Client: The target is annotated as a vesicular acetylcholine transporter from Lactobacillaceae.

Target sequence: MSESYNKKDILDILSKLYNNLPPQNYANLRDNVLQSADKITKGSNPLPIVNLLINELTDIIIDNVGHDIPSVIETTNISLKRWIKKHNKGLWISDYGSLYGGNIF

Starting minibinder: SPEELAEIRRIAKEFDIFANALEEVFRRHPSIDDKERVRLGNLRIRMAKAKSAEEAEFIFDLGFRHAQKVAKKYPEEMKEFPSLLEEQIAKAQ

Here is the predicted structure of the unmutated complex.
Amino acid sequence: MSESYNKKDILDILSKLYNNLPPQNYANLRDNVLQSADKITKGSNPLPIVNLLINELTDIIIDNVGHDIPSVIETTNISLKRWIKKHNKGLWISDYGSLYGGNIF
Amino acid sequence: SPEELAEIRRIAKEFDIFANALEEVFRRHPSIDDKERVRLGNLRIRMAKAKSAEEAEFIFDLGFRHAQKVAKKYPEEMKEFPSLLEEQIAKAQ
Repeated sequence: MSESYNKKDILDILSKLYNNLPPQNYANLRDNVLQSADKITKGSNPLPIVNLLINELTDIIIDNVGHDIPSVIETTNISLKRWIKKHNKGLWISDYGSLYGGNIF
Repeated sequence: SPEELAEIRRIAKEFDIFANALEEVFRRHPSIDDKERVRLGNLRIRMAKAKSAEEAEFIFDLGFRHAQKVAKKYPEEMKEFPSLLEEQIAKAQ
């Protein structure tokens, strides 16, 4: 039952992202979103899939810092990170407290 | 709220420590594409404008991921980063 709640939340987030991405400029991201939603619907573990999407969205944001991109890219990145923190903090490796002793690389 | 403003300032201070260390790598290694320095500068601007602790955390995560991307492209140059980070931590005291 808890797995059903996780899947619905993720599928809602992915649907919003897909529906608000311009189709011409984000074809690869849109395709990855559809493939991710299909895999999650068919029962794949959403945690690795969510982490890959977070990385892809983060790369787009960093590569375009200082330029306009669809706001849904940042809002989705934030929503997916919140989902990870709610459901499995062990998969999200960003940690402000590890700055001093963390192995960044 | 005063608690949230204090948290934003704490995150921004830690970001400055991190960013100063990465800037020192760029200064020591001009072979690193100047676009990386520009990206870091843009992240500093965003941090200065952050309106919530959540926004400040988001920008810090971008900085961390940016440093990881630089390390993948420039692994030899970034070997110095941990020691430069320790130096910046010491300066901030």

Consultant: All structures and outcomes here are computed predictions, and real binding may differ.

Client: The first trial pairs N42R in the binder's helix 2 with H66F in helix 3. Neither old residue has known partners, since the starting design has no reliable placement on the target. Does the predicted hold change?

Consultant: Not really; it is much as before. The placement stays uncertain, and the starting design remains the reference.

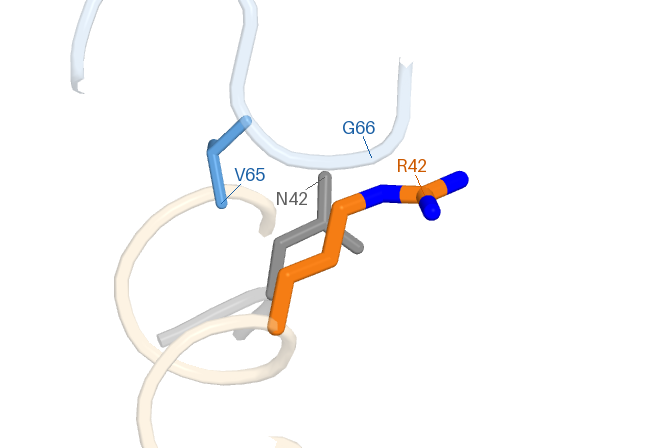
N42R near target Val65 and Gly66, with the old side chain in gray, the new one in orange and target residues in blue. Only one of the repeated predictions is pictured each time, with dashes for its possible hydrogen bonds; the text follows the consensus of the predictions, so the two can differ.

Client: Would K69E, reversing a charge on helix 3 with no established partner, likely compromise the hold?

Consultant: Yes, it is predicted to. The binder still has no dependable position, so contacts cannot explain the decline.

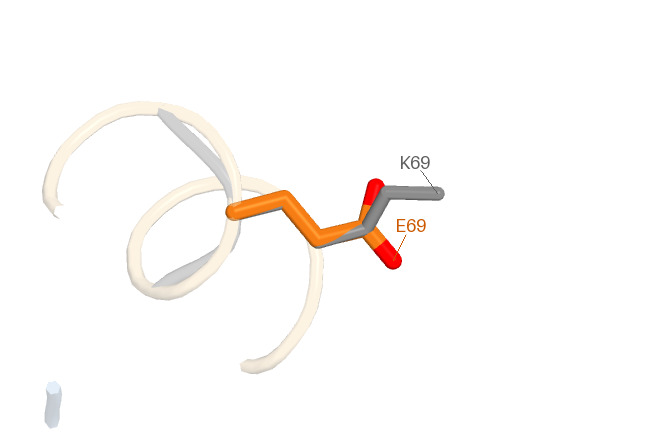
K69E, with the old binder overlaid on the new pose and no target residue near enough to draw.

Client: Tell me plainly whether N42R with L62V, on helix 3, helps or harms. Both sites still lack defined contacts.

Consultant: It harms predicted binding. No trustworthy pose emerges, and neither edit can be blamed alone.

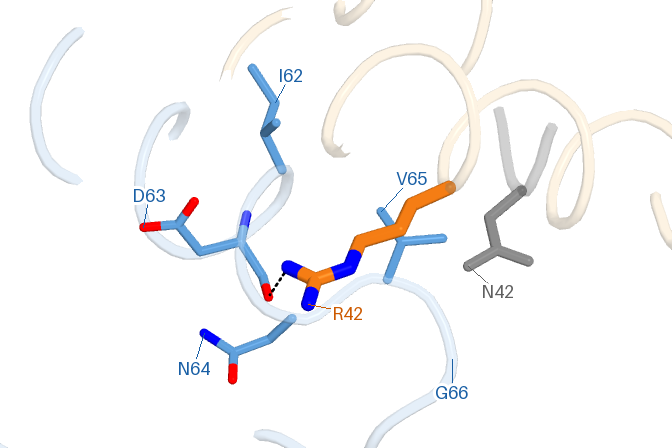
N42R beside target residues Ile62 through Gly66.

Client: If we swap in E54Q and D61W, removing two helix 3 acids with no known partners, is the hold any different?

Consultant: Yes, the modelled hold weakens. The pair removes negative charge and adds bulk, but the placement is too uncertain to say which matters.

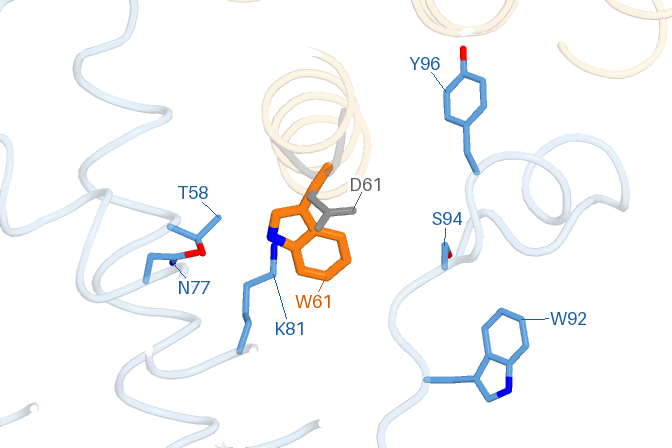
D61W with target Thr58, Asn77, Lys81, Trp92 and Tyr96.

Client: Would E54D alone, shortening that unplaced acid, likely compromise the hold?

Consultant: Probably, by the prediction. Keeping the charge is apparently not enough, though there is no reliable interface to show why.

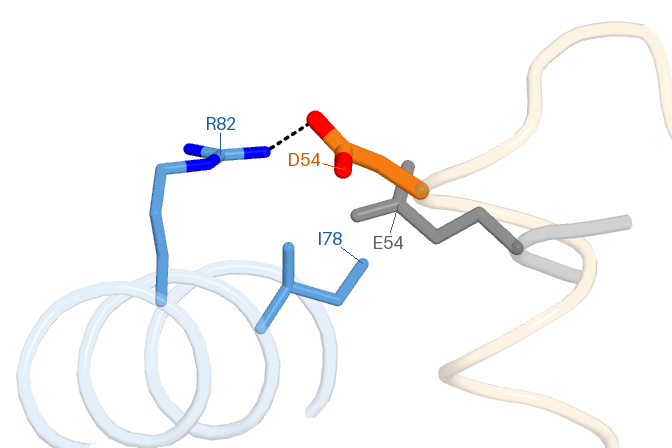
E54D near target Ile78 and Arg82.

Client: On helix 4, Leu85 and Ile89 have no established contacts. Do L85F and I89V together help or harm?

Consultant: They help predicted binding, and a credible pose appears. The binder's Phe85 rests against target Leu99, while Val89 makes no lasting contact. The larger ring may provide a hydrophobic foothold, but neither edit is isolated. Both enter the reference.

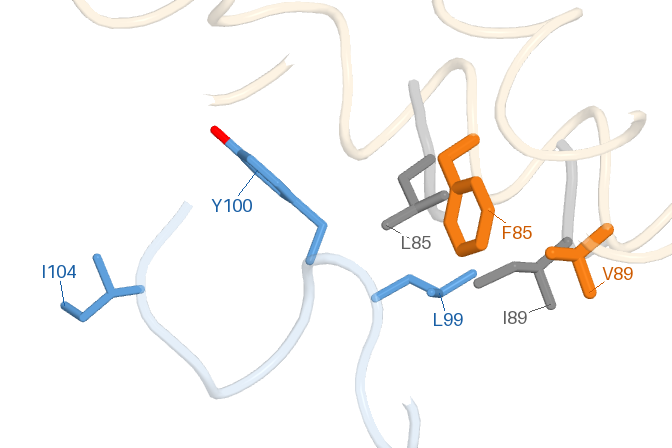
L85F and I89V with target Leu99, Tyr100 and Ile104.

Client: The binder's Phe60, on helix 3, lies against target Tyr96 and Leu99. With F60Y, does it hold on differently?

Consultant: Yes, it is expected to hold better. Tyr60 retains only the Leu99 contact, and the binder's Glu57 loses a backbone hydrogen bond to target Tyr96. Those losses do not explain the gain, but F60Y carries forward.

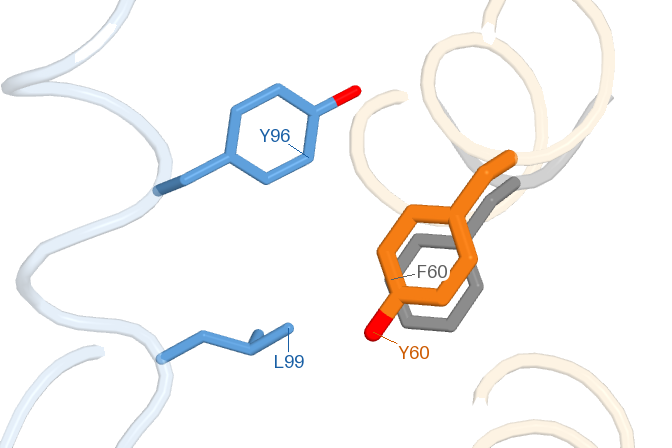
F60Y beside target Tyr96 and Leu99.

Client: Would Y60M, replacing that ring against target Leu99, likely compromise the hold?

Consultant: Yes, the computed hold suffers. Met60 finds no consistent partner. Both phenylalanine and tyrosine reach the target here, suggesting that a rigid ring fits better than a flexible chain. Tyr60 stays.

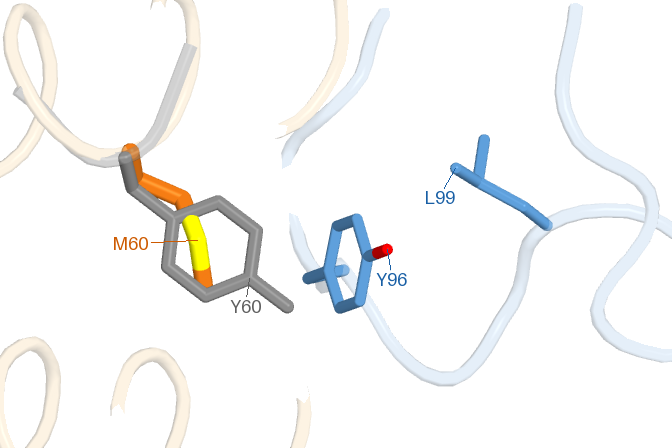
Y60M beside target Tyr96 and Leu99.

Client: Glu14, on the binder's helix 1, has no regular contact with the target. Plainly, does E14A help or harm?

Consultant: It helps in the prediction and joins the reference. Ala14 makes no regular contact either, but the binder's Ile11 and Glu57 now meet target Tyr96, and its Phe18 meets target Ile104. Removing a long, charged side chain may let these nonpolar surfaces settle closer.

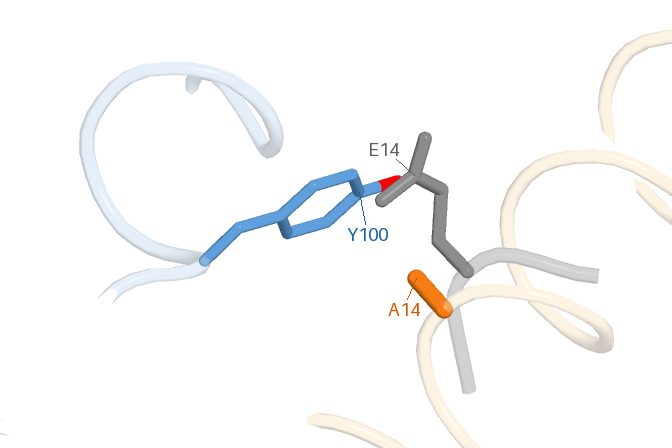
E14A near target Tyr100.

Client: The binder's Lys69 now forms salt bridges with target Asp59 and Asp63 and leans on Ile62. Does K69M change the hold?

Consultant: Yes, it is predicted to loosen. Methionine keeps the Ile62 contact but loses both bridges, and the binder's Arg39 rearranges its contacts. These acids probably want a positive partner, which also fits the earlier K69E result. Lys69 stays.

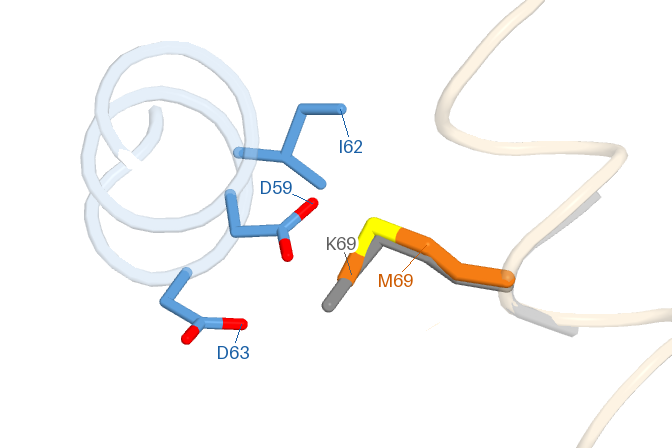
K69M with target Asp59, Ile62 and Asp63.

Client: Ile17, on helix 1, has no steady partner on the target. Would I17V likely compromise the hold?

Consultant: Unlikely; the predicted hold stays about the same. Val17 also sits clear, and although the binder's Phe85 loses touch with target Tyr100, that seems to cost little. The reference is unchanged.

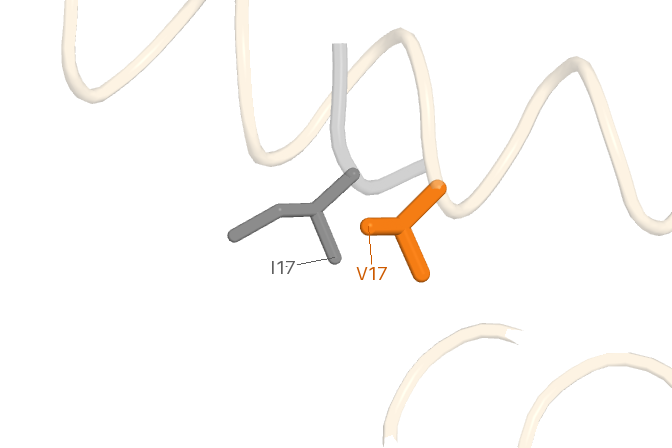
I17V, with no target residue near enough to draw.

Client: The binder's Arg10 grazes target Tyr96, while its Arg39 lies against Val65 and Asp63, forming a salt bridge with the latter. Do R10K and R39K help or harm?

Consultant: Neither, really, as modelled. Lys10 still grazes Tyr96, and Lys39 keeps only Val65. The binder's Asn42 and Leu43 lose contacts with the target's Val65 loop, while its Ala14, Glu57 and Tyr60 gain some around target Ser94 to Tyr96. The changes may offset each other, and neither edit is kept.

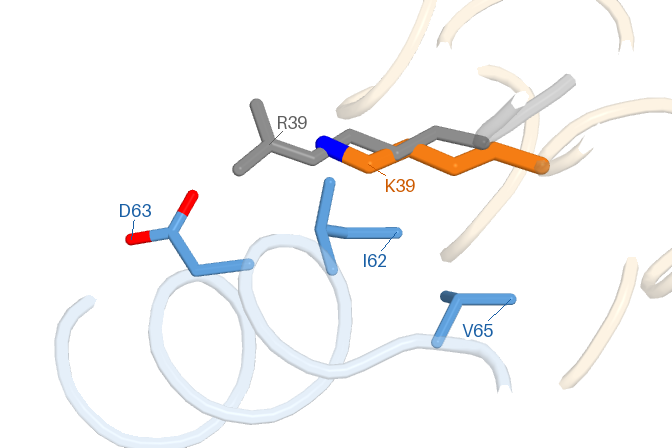
R39K with target Ile62, Asp63 and Val65.

Client: Binder Arg10 only brushes target Tyr96, and binder Glu54 forms a salt bridge with target Arg82. With R10V and E54K, is the hold different?

Consultant: Yes, the predicted hold is far weaker, and the pose is no longer reliable. Lysine facing arginine would turn attraction into repulsion, and the earlier edits to Glu54 also accompanied declines. Still, R10V may share the blame. Both are dropped.

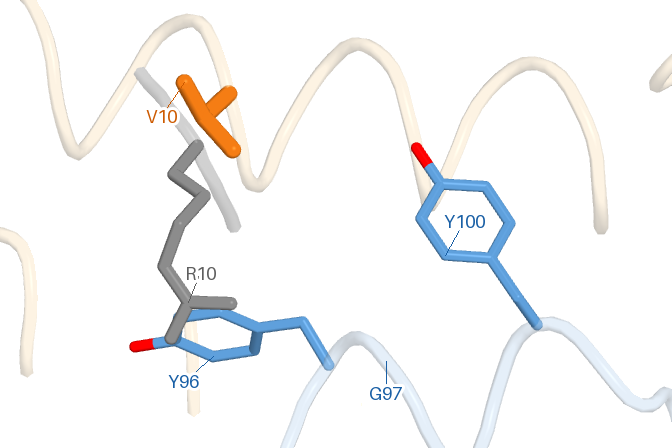
R10V near target Tyr96, Gly97 and Tyr100.

Client: The binder's Glu57 pairs with target Lys85 and touches Tyr96. The binder's Phe85 covers target Tyr100, Gly101 and Gly102. Would E57Y with F85Y likely compromise the hold?

Consultant: Unlikely; it is expected to tighten, and both become part of the reference. Tyr57 gives up the salt bridge, keeps Tyr96 and hydrogen-bonds to Tyr100, while Tyr85 stays over the two glycines. Target Tyr100 also gains a hydrogen bond from binder Asp61 and packing from Phe64, and binder Gln68 bonds to the backbone of target Ile104. This network plausibly outweighs the bridge and a couple of lost packing contacts, though the credit cannot be divided between the edits.

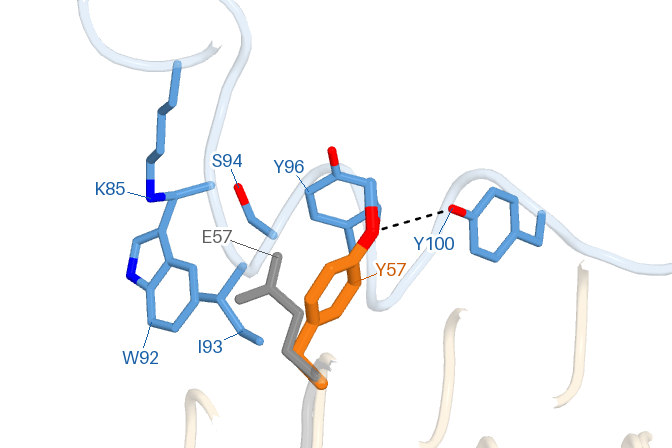
E57Y with target Lys85, Trp92, Tyr96 and Tyr100.

Client: So binder Tyr57 rests on target Tyr96 and bonds to Tyr100. Tell me plainly whether Y57D helps or harms.

Consultant: It harms computed binding. Asp57 has no stable contact, and the pose shifts. Despite new contacts elsewhere, the binder's Tyr60 and Asp61 lose their packing and hydrogen bond, respectively, with target Tyr100. Aspartate is probably too short to reach where glutamate and tyrosine do. Tyr57 stays.

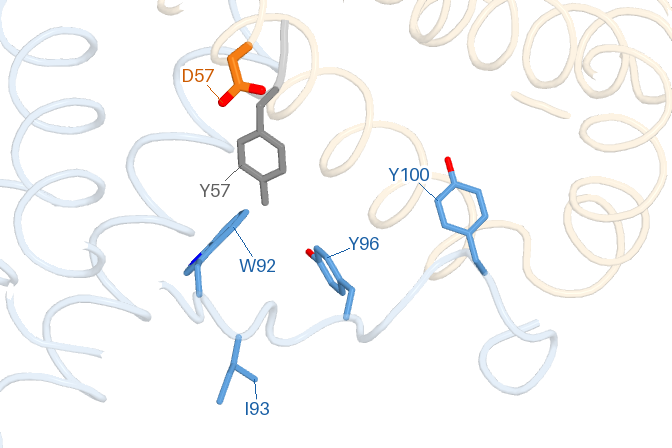
Y57D with target Trp92, Ile93, Tyr96 and Tyr100.

Client: Binder Ile17 still has no steady partner. If we swap I17V into the present reference, does the hold change?

Consultant: Yes, this time the predicted hold slips. Val17 touches target Tyr100, and contacts with target Phe105 appear, but the hydrogen bonds from binder Tyr57 to Tyr100 and from Gln68 to Ile104 disappear. Neither bond was present when I17V was tolerated, so its cost may depend on the surrounding network. Ile17 stays.

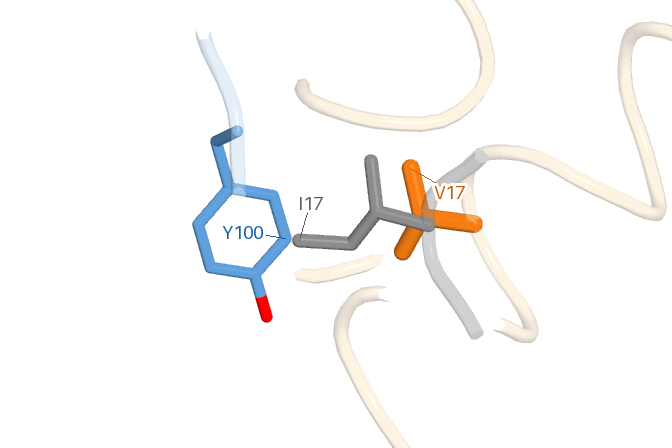
I17V near target Tyr100.

Client: Binder Arg46, on helix 2, makes a salt bridge with target Glu74, and Val70, on helix 3, has no persistent contact. Would R46K with V70L likely compromise the hold?

Consultant: Yes, the prediction says so. Lys46 keeps the bridge and Leu70 stays off the target, but binder Arg39 and Asn42 lose contacts with target Asp63, Val65 and Gly66, as Arg39 and Leu43 pick up target Ile62. Helix 2 may sit less favorably, through either edit. Neither is retained.

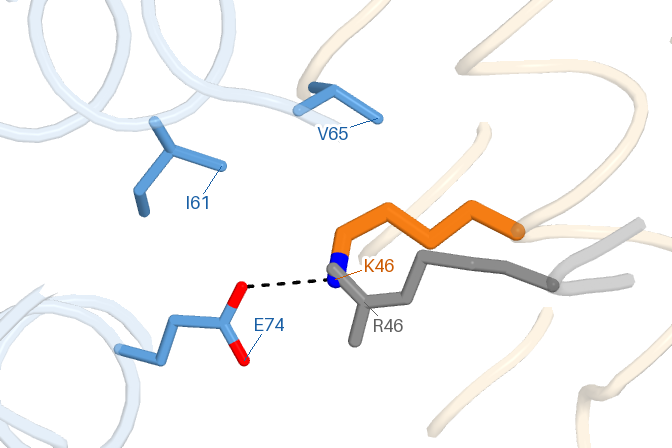
R46K with target Ile61, Val65 and Glu74.

Client: Binder Asn42 lies against target Val65 and Gly66 and hydrogen-bonds to the Val65 backbone. Does N42Y help or harm?

Consultant: Neither, really, in the model. Tyr42 touches both residues without the hydrogen bond, so either that bond matters little or the ring compensates. The reference keeps Asn42.

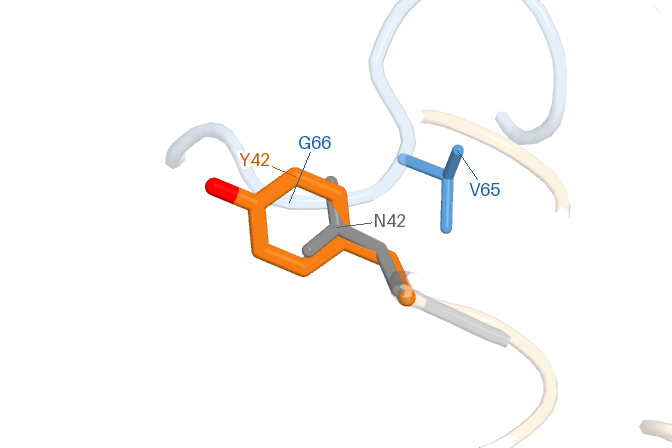
N42Y beside target Val65 and Gly66.

Client: Binder Glu36, on helix 2, has no regular partner. Binder Asp61 forms a salt bridge with target Lys81, and both touches and hydrogen-bonds to Tyr100. With E36D and D61G, is the hold any different?

Consultant: Yes, it is expected to weaken. Asp36 stays clear, and Gly61 only skims target Asp95. Binder Tyr57 also loses its bond to Tyr100, Tyr60 its packing there, and Arg39 its bridge to target Asp63. Stripping away Asp61's interactions is the likelier cause, and glycine can destabilize a helix, but E36D cannot be excluded.

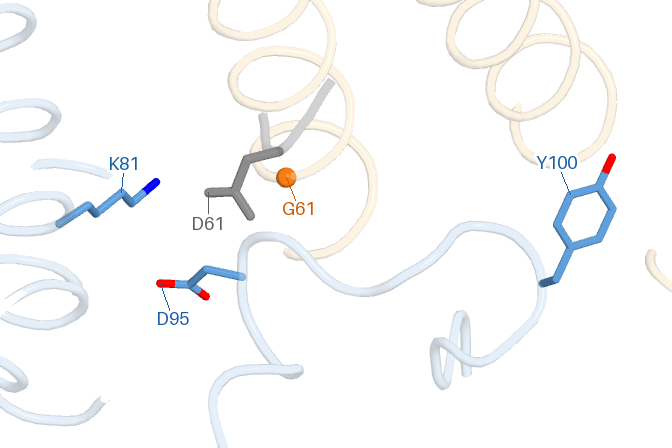
D61G with target Lys81, Asp95 and Tyr100.

Client: Which design comes out best overall?

Consultant: The reference reached with E57Y and F85Y. Relative to the start it carries E14A, E57Y, F60Y, L85Y and I89V, and it is predicted to bind far better, with a confidently modelled interface.

Its sequence: SPEELAEIRRIAKAFDIFANALEEVFRRHPSIDDKERVRLGNLRIRMAKAKSAEEAYFIYDLGFRHAQKVAKKYPEEMKEFPSLYEEQVAKAQ

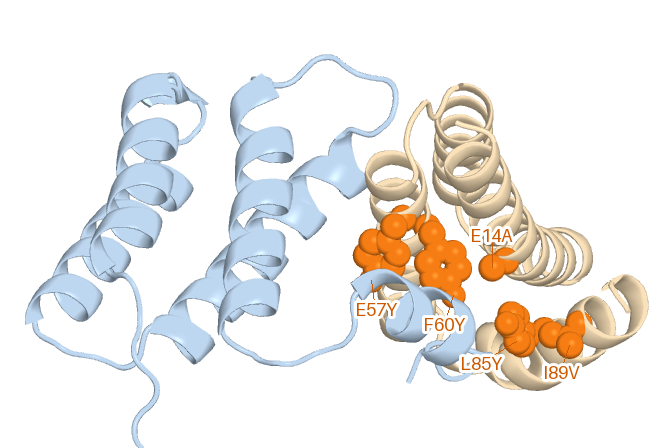
The final complex, with the target in pale blue, the binder in pale orange and side chains that differ from the start as orange spheres.

Client: What does this target want from a binder?

Consultant: The predictions favor aromatic side chains along the target's stretch from Tyr96 to Phe105. Binder Tyr57, Tyr60 and Phe64 gather around target Tyr100, with Tyr57 also supplying a hydrogen bond. Binder Phe18, Phe81 and Tyr85 cover target Gly101, Gly102 and Ile104, and Gln68 bonds to the Ile104 backbone. A small residue at binder position 14 seems to help this face settle.

Along the target's helices, they favor complementary charges: binder Glu54 opposite Arg82, Asp61 opposite Lys81, Arg46 opposite Glu74, and Lys69 and Arg39 at the acidic patch of Asp59 and Asp63. Binder Phe58, Leu62 and His66 add packing there, though their individual worth is not established. Position 42 accepts either asparagine or tyrosine.

The predictions argue against removing Lys69's positive charge, putting methionine at 60 or aspartate at 57, and, less certainly, altering Glu54 or Asp61. Even a mild edit such as I17V is best avoided once the hydrogen bonds to target Tyr100 and Ile104 are in place.